Minibinder design against bacterial thiol peroxidase

Target, thiol peroxidase: MSIERSRIVTFAGNPVTLIGSEIRVGDKAPNFEVLANDLSKVTLEDSKGKVRLISCVPSLDTGVCDAQTRQFNQLASNLGNDVEVLTISVDLPFAQKRWCGAAGIEQAQTLSDHFKMSFGTAYGTYIKEHRLECRAVFVVDENDVVQYVEYVPEITEHPNYEAAIQAIKSFIKVKK

Starting binder: QIDYSPAGRREAERFLREAYRSQIEAYRRGELSREEREQFRRNLVEVYRYSGLDVERLLRLLRQ

Backbone model:
Amino acid sequence: MSIERSRIVTFAGNPVTLIGSEIRVGDKAPNFEVLANDLSKVTLEDSKGKVRLISCVPSLDTGVCDAQTRQFNQLASNLGNDVEVLTISVDLPFAQKRWCGAAGIEQAQTLSDHFKMSFGTAYGTYIKEHRLECRAVFVVDENDVVQYVEYVPEITEHPNYEAAIQAIKSFIKVKK
Amino acid sequence: QIDYSPAGRREAERFLREAYRSQIEAYRRGELSREEREQFRRNLVEVYRYSGLDVERLLRLLRQ
Repeated sequence: MSIERSRIVTFAGNPVTLIGSEIRVGDKAPNFEVLANDLSKVTLEDSKGKVRLISCVPSLDTGVCDAQTRQFNQLASNLGNDVEVLTISVDLPFAQKRWCGAAGIEQAQTLSDHFKMSFGTAYGTYIKEHRLECRAVFVVDENDVVQYVEYVPEITEHPNYEAAIQAIKSFIKVKK
Repeated sequence: QIDYSPAGRREAERFLREAYRSQIEAYRRGELSREEREQFRRNLVEVYRYSGLDVERLLRLLRQ
């Protein structure tokens, strides 16, 4: 039975209920099962060995989610093979594919949590009242340890992009 | 159930219709399987109920 957490995030100033435990820096990152655009299953284990930036958004149909996804796609392009960027929302896989095509997104992967809410339950981003994900950002290192967490307090606001980028850069050891 | 003010309810419905826009369009265009349609309708009705929104208005939207 999943934990319900109140007063963690708001929608336009209104409290909403999150389902699932809070993820904290130092935790072993929970696994999840989401759908790629072609309906194949994707898990956290599929990207083991890479640093993962997990960009969690309510819906790609909204403006802030669109901007967040584009910003992190640009990060992926700049880092090449050093980071895997996973964008997770409850949008249907074909809608995510259509969004990617229209937006010209080729580097970041869009993944659907619509069927099971597996990611939302495991990472505590599942908004009970909306059946959407709250806005959140996680960095998971190559050993599946959580190294950065932001649950954006007001889900209509942007995440802290600079903090997320700095966390990623601190784990990508480019020191020679 | 969220206890929105009347203005808050209008904002919540506007947000939800935007956030679910592609899924609503897929439903209305017949692009979902039978199971997907039933699941989506049940889920979105529950979302409306949790937010104190007009379920009958939602059902009319889905029938168009």

All structures and effects on binding described here are computed predictions, not laboratory measurements.

The first step is A12V, in helix 1 of the binder, where Ala12 only grazes target Phe11. Once it is introduced, the design becomes a tighter binder in the prediction. Val12 rests against Phe11, probably because its extra methyl groups bridge the gap to the ring. A12V enters the baseline, the best design so far, on which each step builds.

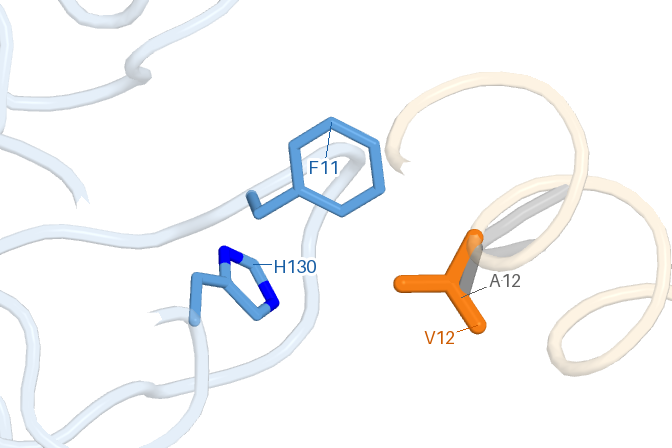
A12V beside target Phe11 and His130, with the old side chain gray, the new one orange and target residues blue. Dashes in these pictures mark polar contacts in a single prediction; the text goes by what most predictions agree on, which may be fewer bonds.

A19M+R21K changes helix 1 residues Ala19, whose backbone hydrogen-bonds to target Ser59, and Arg21, which meets target Asp61 through packing, a salt bridge and a hydrogen bond. The pair makes the design bind far worse, as modelled. No reliable bound arrangement emerges. Methionine may crowd the interface, or lysine may replace arginine poorly; their effects cannot be separated.

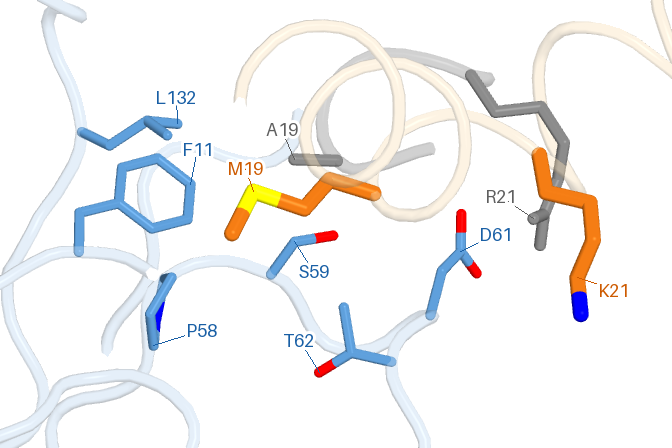
A19M+R21K near target Ser59, Asp61 and Leu132.

Under L16F, which replaces a helix 1 leucine lying against target His130, predicted affinity moves sharply downward. The binder cannot be placed with confidence, perhaps because the rigid ring needs more room than leucine.

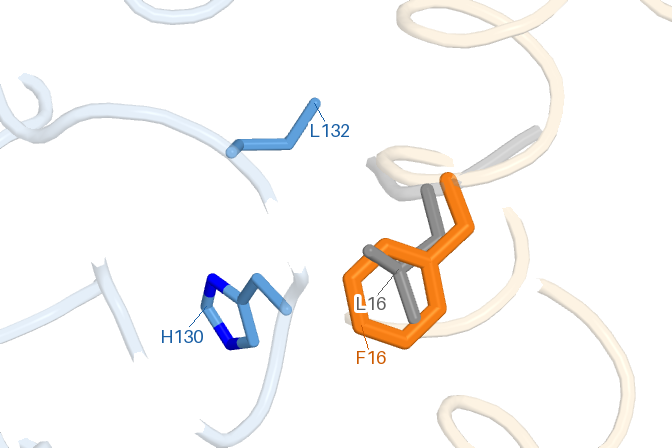
L16F near target His130 and Leu132.

E18D shortens a helix 1 glutamate that leans on target Thr62. Once it is introduced, the design is predicted to become a much weaker binder, with no dependable placement. The charge is unchanged, so shorter reach or aspartate's lower helix propensity may be responsible.

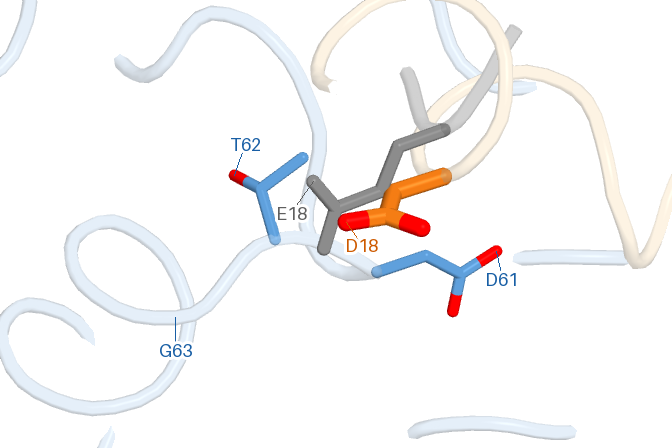
E18D near target Asp61, Thr62 and Gly63.

Y20W replaces a helix 1 tyrosine that touches target Leu132 and hydrogen-bonds to the backbone of His130 and Arg131. The substitution makes computed binding far worse. The binder's position becomes uncertain, plausibly because tryptophan is too bulky for this target loop.

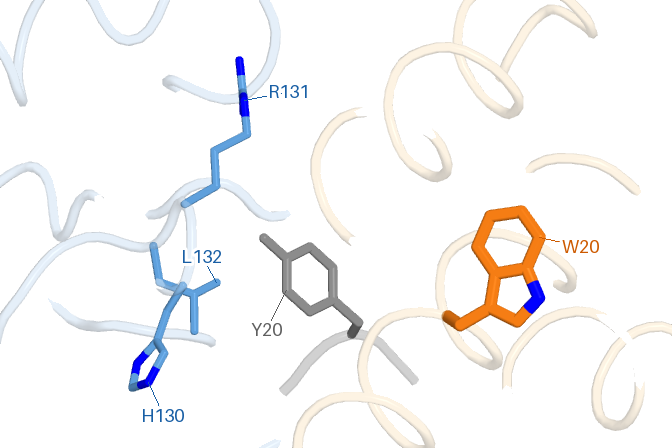
Y20W laid onto the earlier design's pose, beside target His130, Arg131 and Leu132.

I2P alters the binder's N-terminal loop, where Ile2 lies against target Glu129. Under it, expected affinity falls steeply. Pro2 hardly reaches Glu129, suggesting that the loop needs isoleucine's reach or a less constrained backbone.

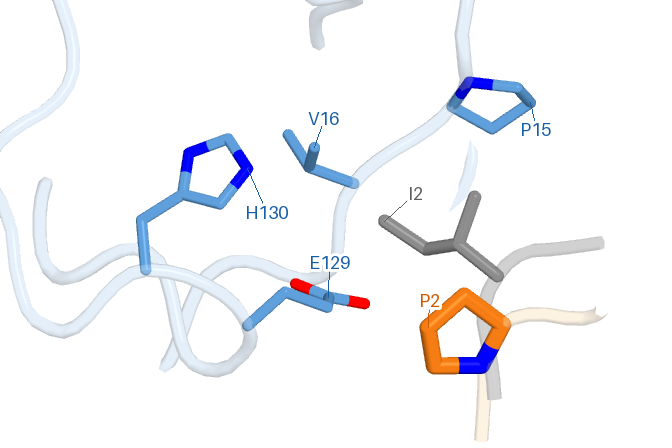
I2P near target Pro15, Val16, Glu129 and His130.

Y20H returns to binder Tyr20 and its contacts with target His130, Arg131 and Leu132. With histidine introduced, the modelled binder becomes tighter. His20 keeps the bond to the His130 backbone and nestles against Arg131 and Leu132. Binder Ala19 gains contact with target Leu132, binder Glu36 meets target Phe115, and binder Ser22 bonds to the target's Leu92 backbone, although both it and binder Arg21 lose hydrogen bonds to target Asp61. The smaller ring may let the helix seat better. Y20H is carried forward.

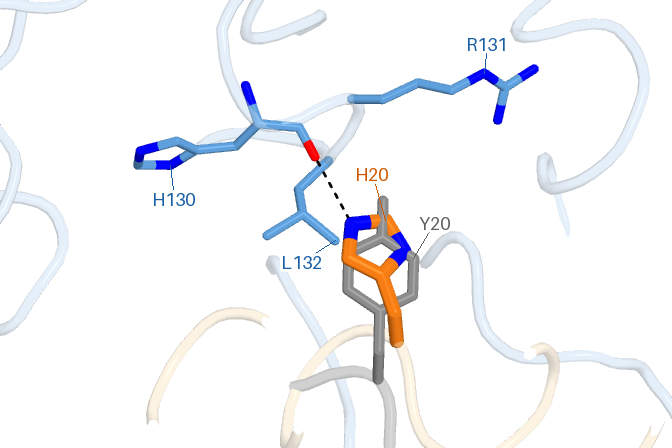
Y20H beside target His130, Arg131 and Leu132.

Y4S+Q39L replaces loop residue Tyr4, which touches target Asn14, and helix 2 residue Gln39, which lies against target Phe115 and hydrogen-bonds to its backbone. Together they make predicted binding much worse. Ser4 has no lasting contact, Leu39 meets target Leu92 instead, and the binder shifts, taking its Val12 from target Phe11 to His130. Either lost anchor could explain this.

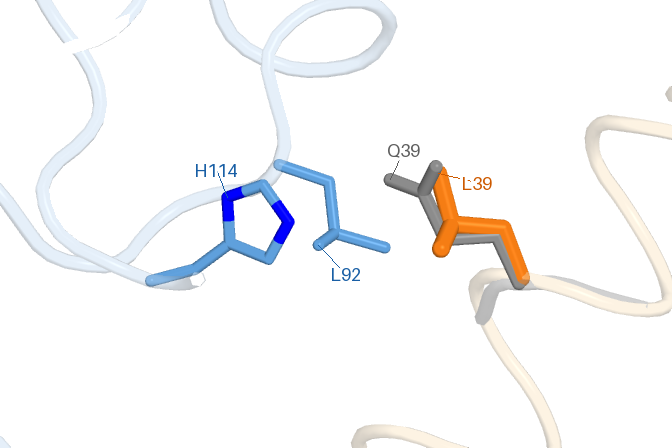
Q39L near target Leu92 and His114, with the old binder laid onto the new pose.

S51N+E56R changes Ser51 in helix 2, which just brushes target His130, and Glu56 in helix 3, which has no consistent target contact. Under this pair, computed affinity moves upward. Asn51 hydrogen-bonds to the backbone of target Glu129, while Arg56 finds no stable partner. The new bond is a plausible cause, but neither substitution is tested alone, and the charge reversal could contribute. Both join the baseline.

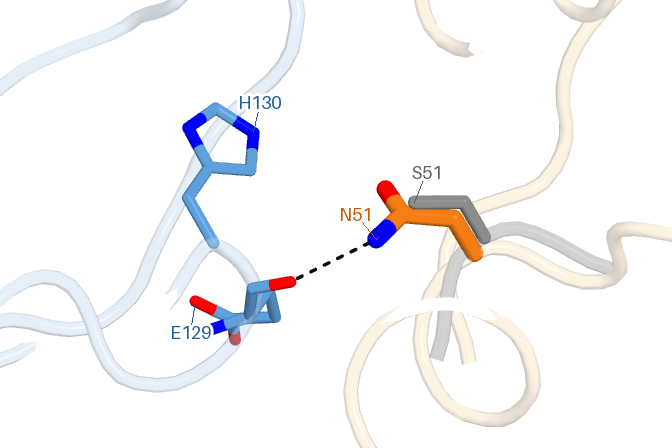
S51N beside target Glu129 and His130.

F15M+Q23T alters helix 1, where Phe15 contacts target Phe11, Thr62 and Leu132, and Gln23 touches target Leu92 and His114 while bonding to the Val90 backbone. Once both are introduced, the design becomes a far weaker binder in the prediction. Met15 trades Thr62 for target His130, Thr23 keeps only Leu92, and binder His20 loses its bond to His130. Both the missing ring and the shorter polar side chain may matter.

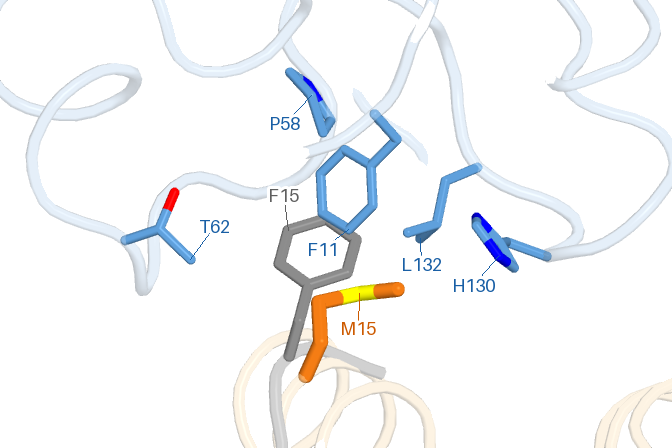
F15M among target Phe11, Thr62, His130 and Leu132.

A19I+E36I replaces Ala19, which contacts target Ser59 and Leu132, and helix 2 residue Glu36, which rests on target Phe115. The pair is expected to make binding far worse, and no trustworthy complex results. As with A19M, crowding at position 19 is plausible, but neither enlargement is tested alone.

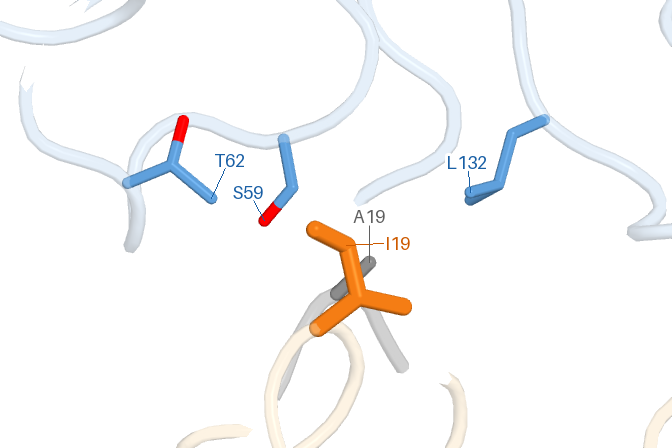
A19I near target Ser59, Thr62 and Leu132.

Under R21H, which replaces the arginine salt-bridged to target Asp61, modelled affinity moves downward. His21 scarcely touches Asp61, and some packing against target Leu92, His114 and Phe115 disappears. Histidine, shorter and mostly neutral, probably cannot sustain the charge pairing.

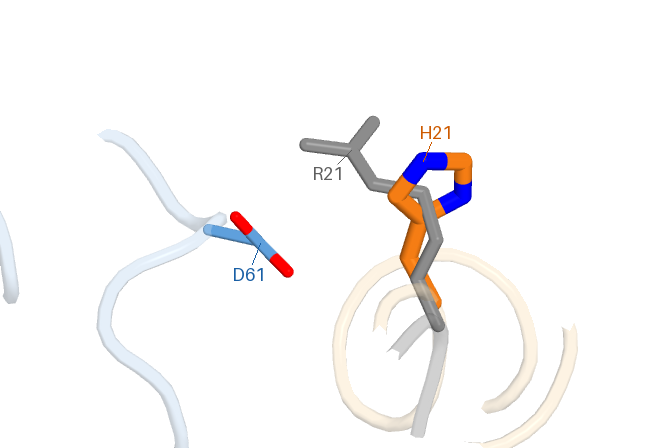
R21H beside target Asp61.

Q39F exchanges the glutamine that lies on target Phe115 and bonds to its backbone. Once it is introduced, the binder is predicted to become weaker. Phe39 still touches Phe115 but cannot form that hydrogen bond; the binder shifts, and its His20 loses the bond to target His130. The amide seems to help position the binder.

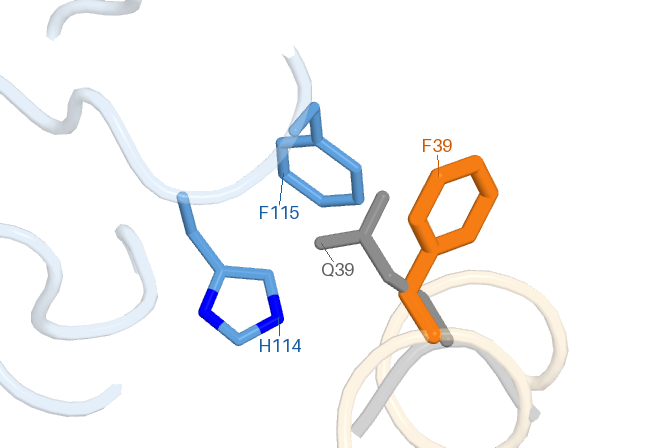
Q39F near target His114 and Phe115, with the old binder laid onto the new pose.

F15L replaces the binder ring that spans target Phe11, Thr62 and Leu132. It makes the design bind much worse, as computed. Leu15 retains only Phe11, suggesting that a smaller aliphatic side chain cannot cover this patch.

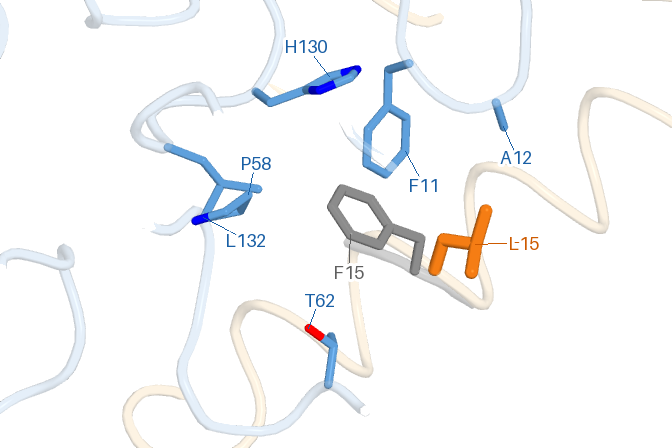
F15L among target Phe11, Pro58, Thr62 and Leu132.

F15Y adds a hydroxyl to the same ring, between target Phe11, Thr62 and Leu132. Under it, predicted affinity essentially does not move. Tyr15 keeps these contacts, so the aromatic ring appears to be what counts. The baseline retains Phe15.

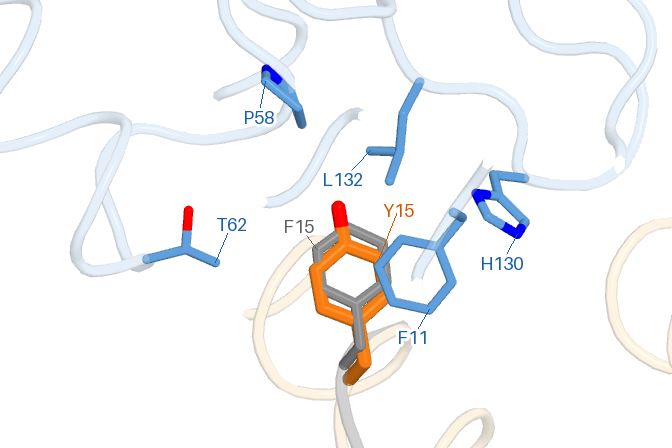
F15Y among target Phe11, Pro58, Thr62 and Leu132.

D3N+Q23N changes loop residue Asp3, which has no regular target partner, and Gln23, which contacts target Val90, Leu92 and His114. With both introduced, the modelled binder becomes far weaker. Asn3 remains unengaged. Asn23 touches only Leu92, bonding to its backbone, while binder Ser22 loses its own hold there. The shorter amide may fall short of Val90, though D3N cannot be excluded as a cause.

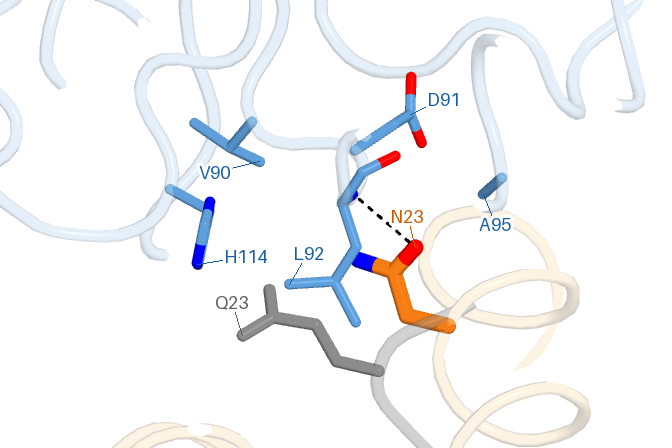
Q23N near target Val90, Leu92 and His114.

The best design overall carries A12V+Y20H+S51N+E56R. It is predicted to bind far better than the starting binder, with a confidently modelled interface.

Final binder: QIDYSPAGRREVERFLREAHRSQIEAYRRGELSREEREQFRRNLVEVYRYNGLDVRRLLRLLRQ

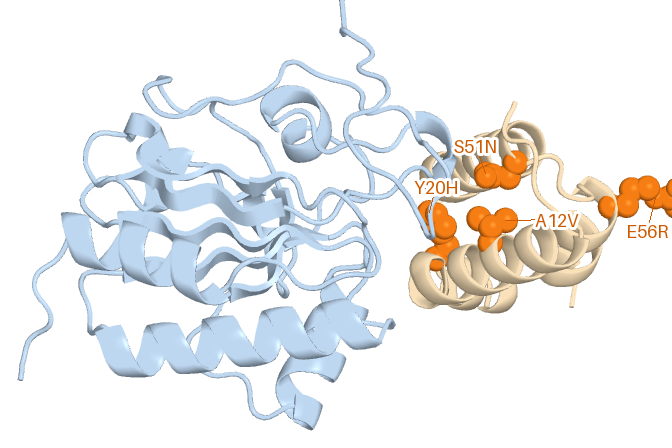
The final complex, with the target pale blue, the binder pale orange and side chains that differ from the start as orange spheres.

Against this target, the predictions favor a closely fitted helix 1: valine at binder position 12 and phenylalanine or tyrosine at 15 to cover target Phe11, leucine at 16 against target His130, glutamate at 18 against target Thr62, and arginine at 21 to pair with target Asp61. They also favor polar side chains that reach the target's backbone, with binder His20, Ser22, Gln23, Gln39 and Asn51 bonding to target His130, Leu92, Val90, Phe115 and Glu129, respectively.

They disfavor extra bulk at binder positions 16 and 20, shorter side chains at 18 and 21, losing the ring at 15, a hydrophobic residue at 39, and proline in place of Ile2. Keeping binder Tyr4, a small Ala19 and the full length of Gln23 also looks preferable, though that evidence, like the support for Asn51, comes only from paired substitutions.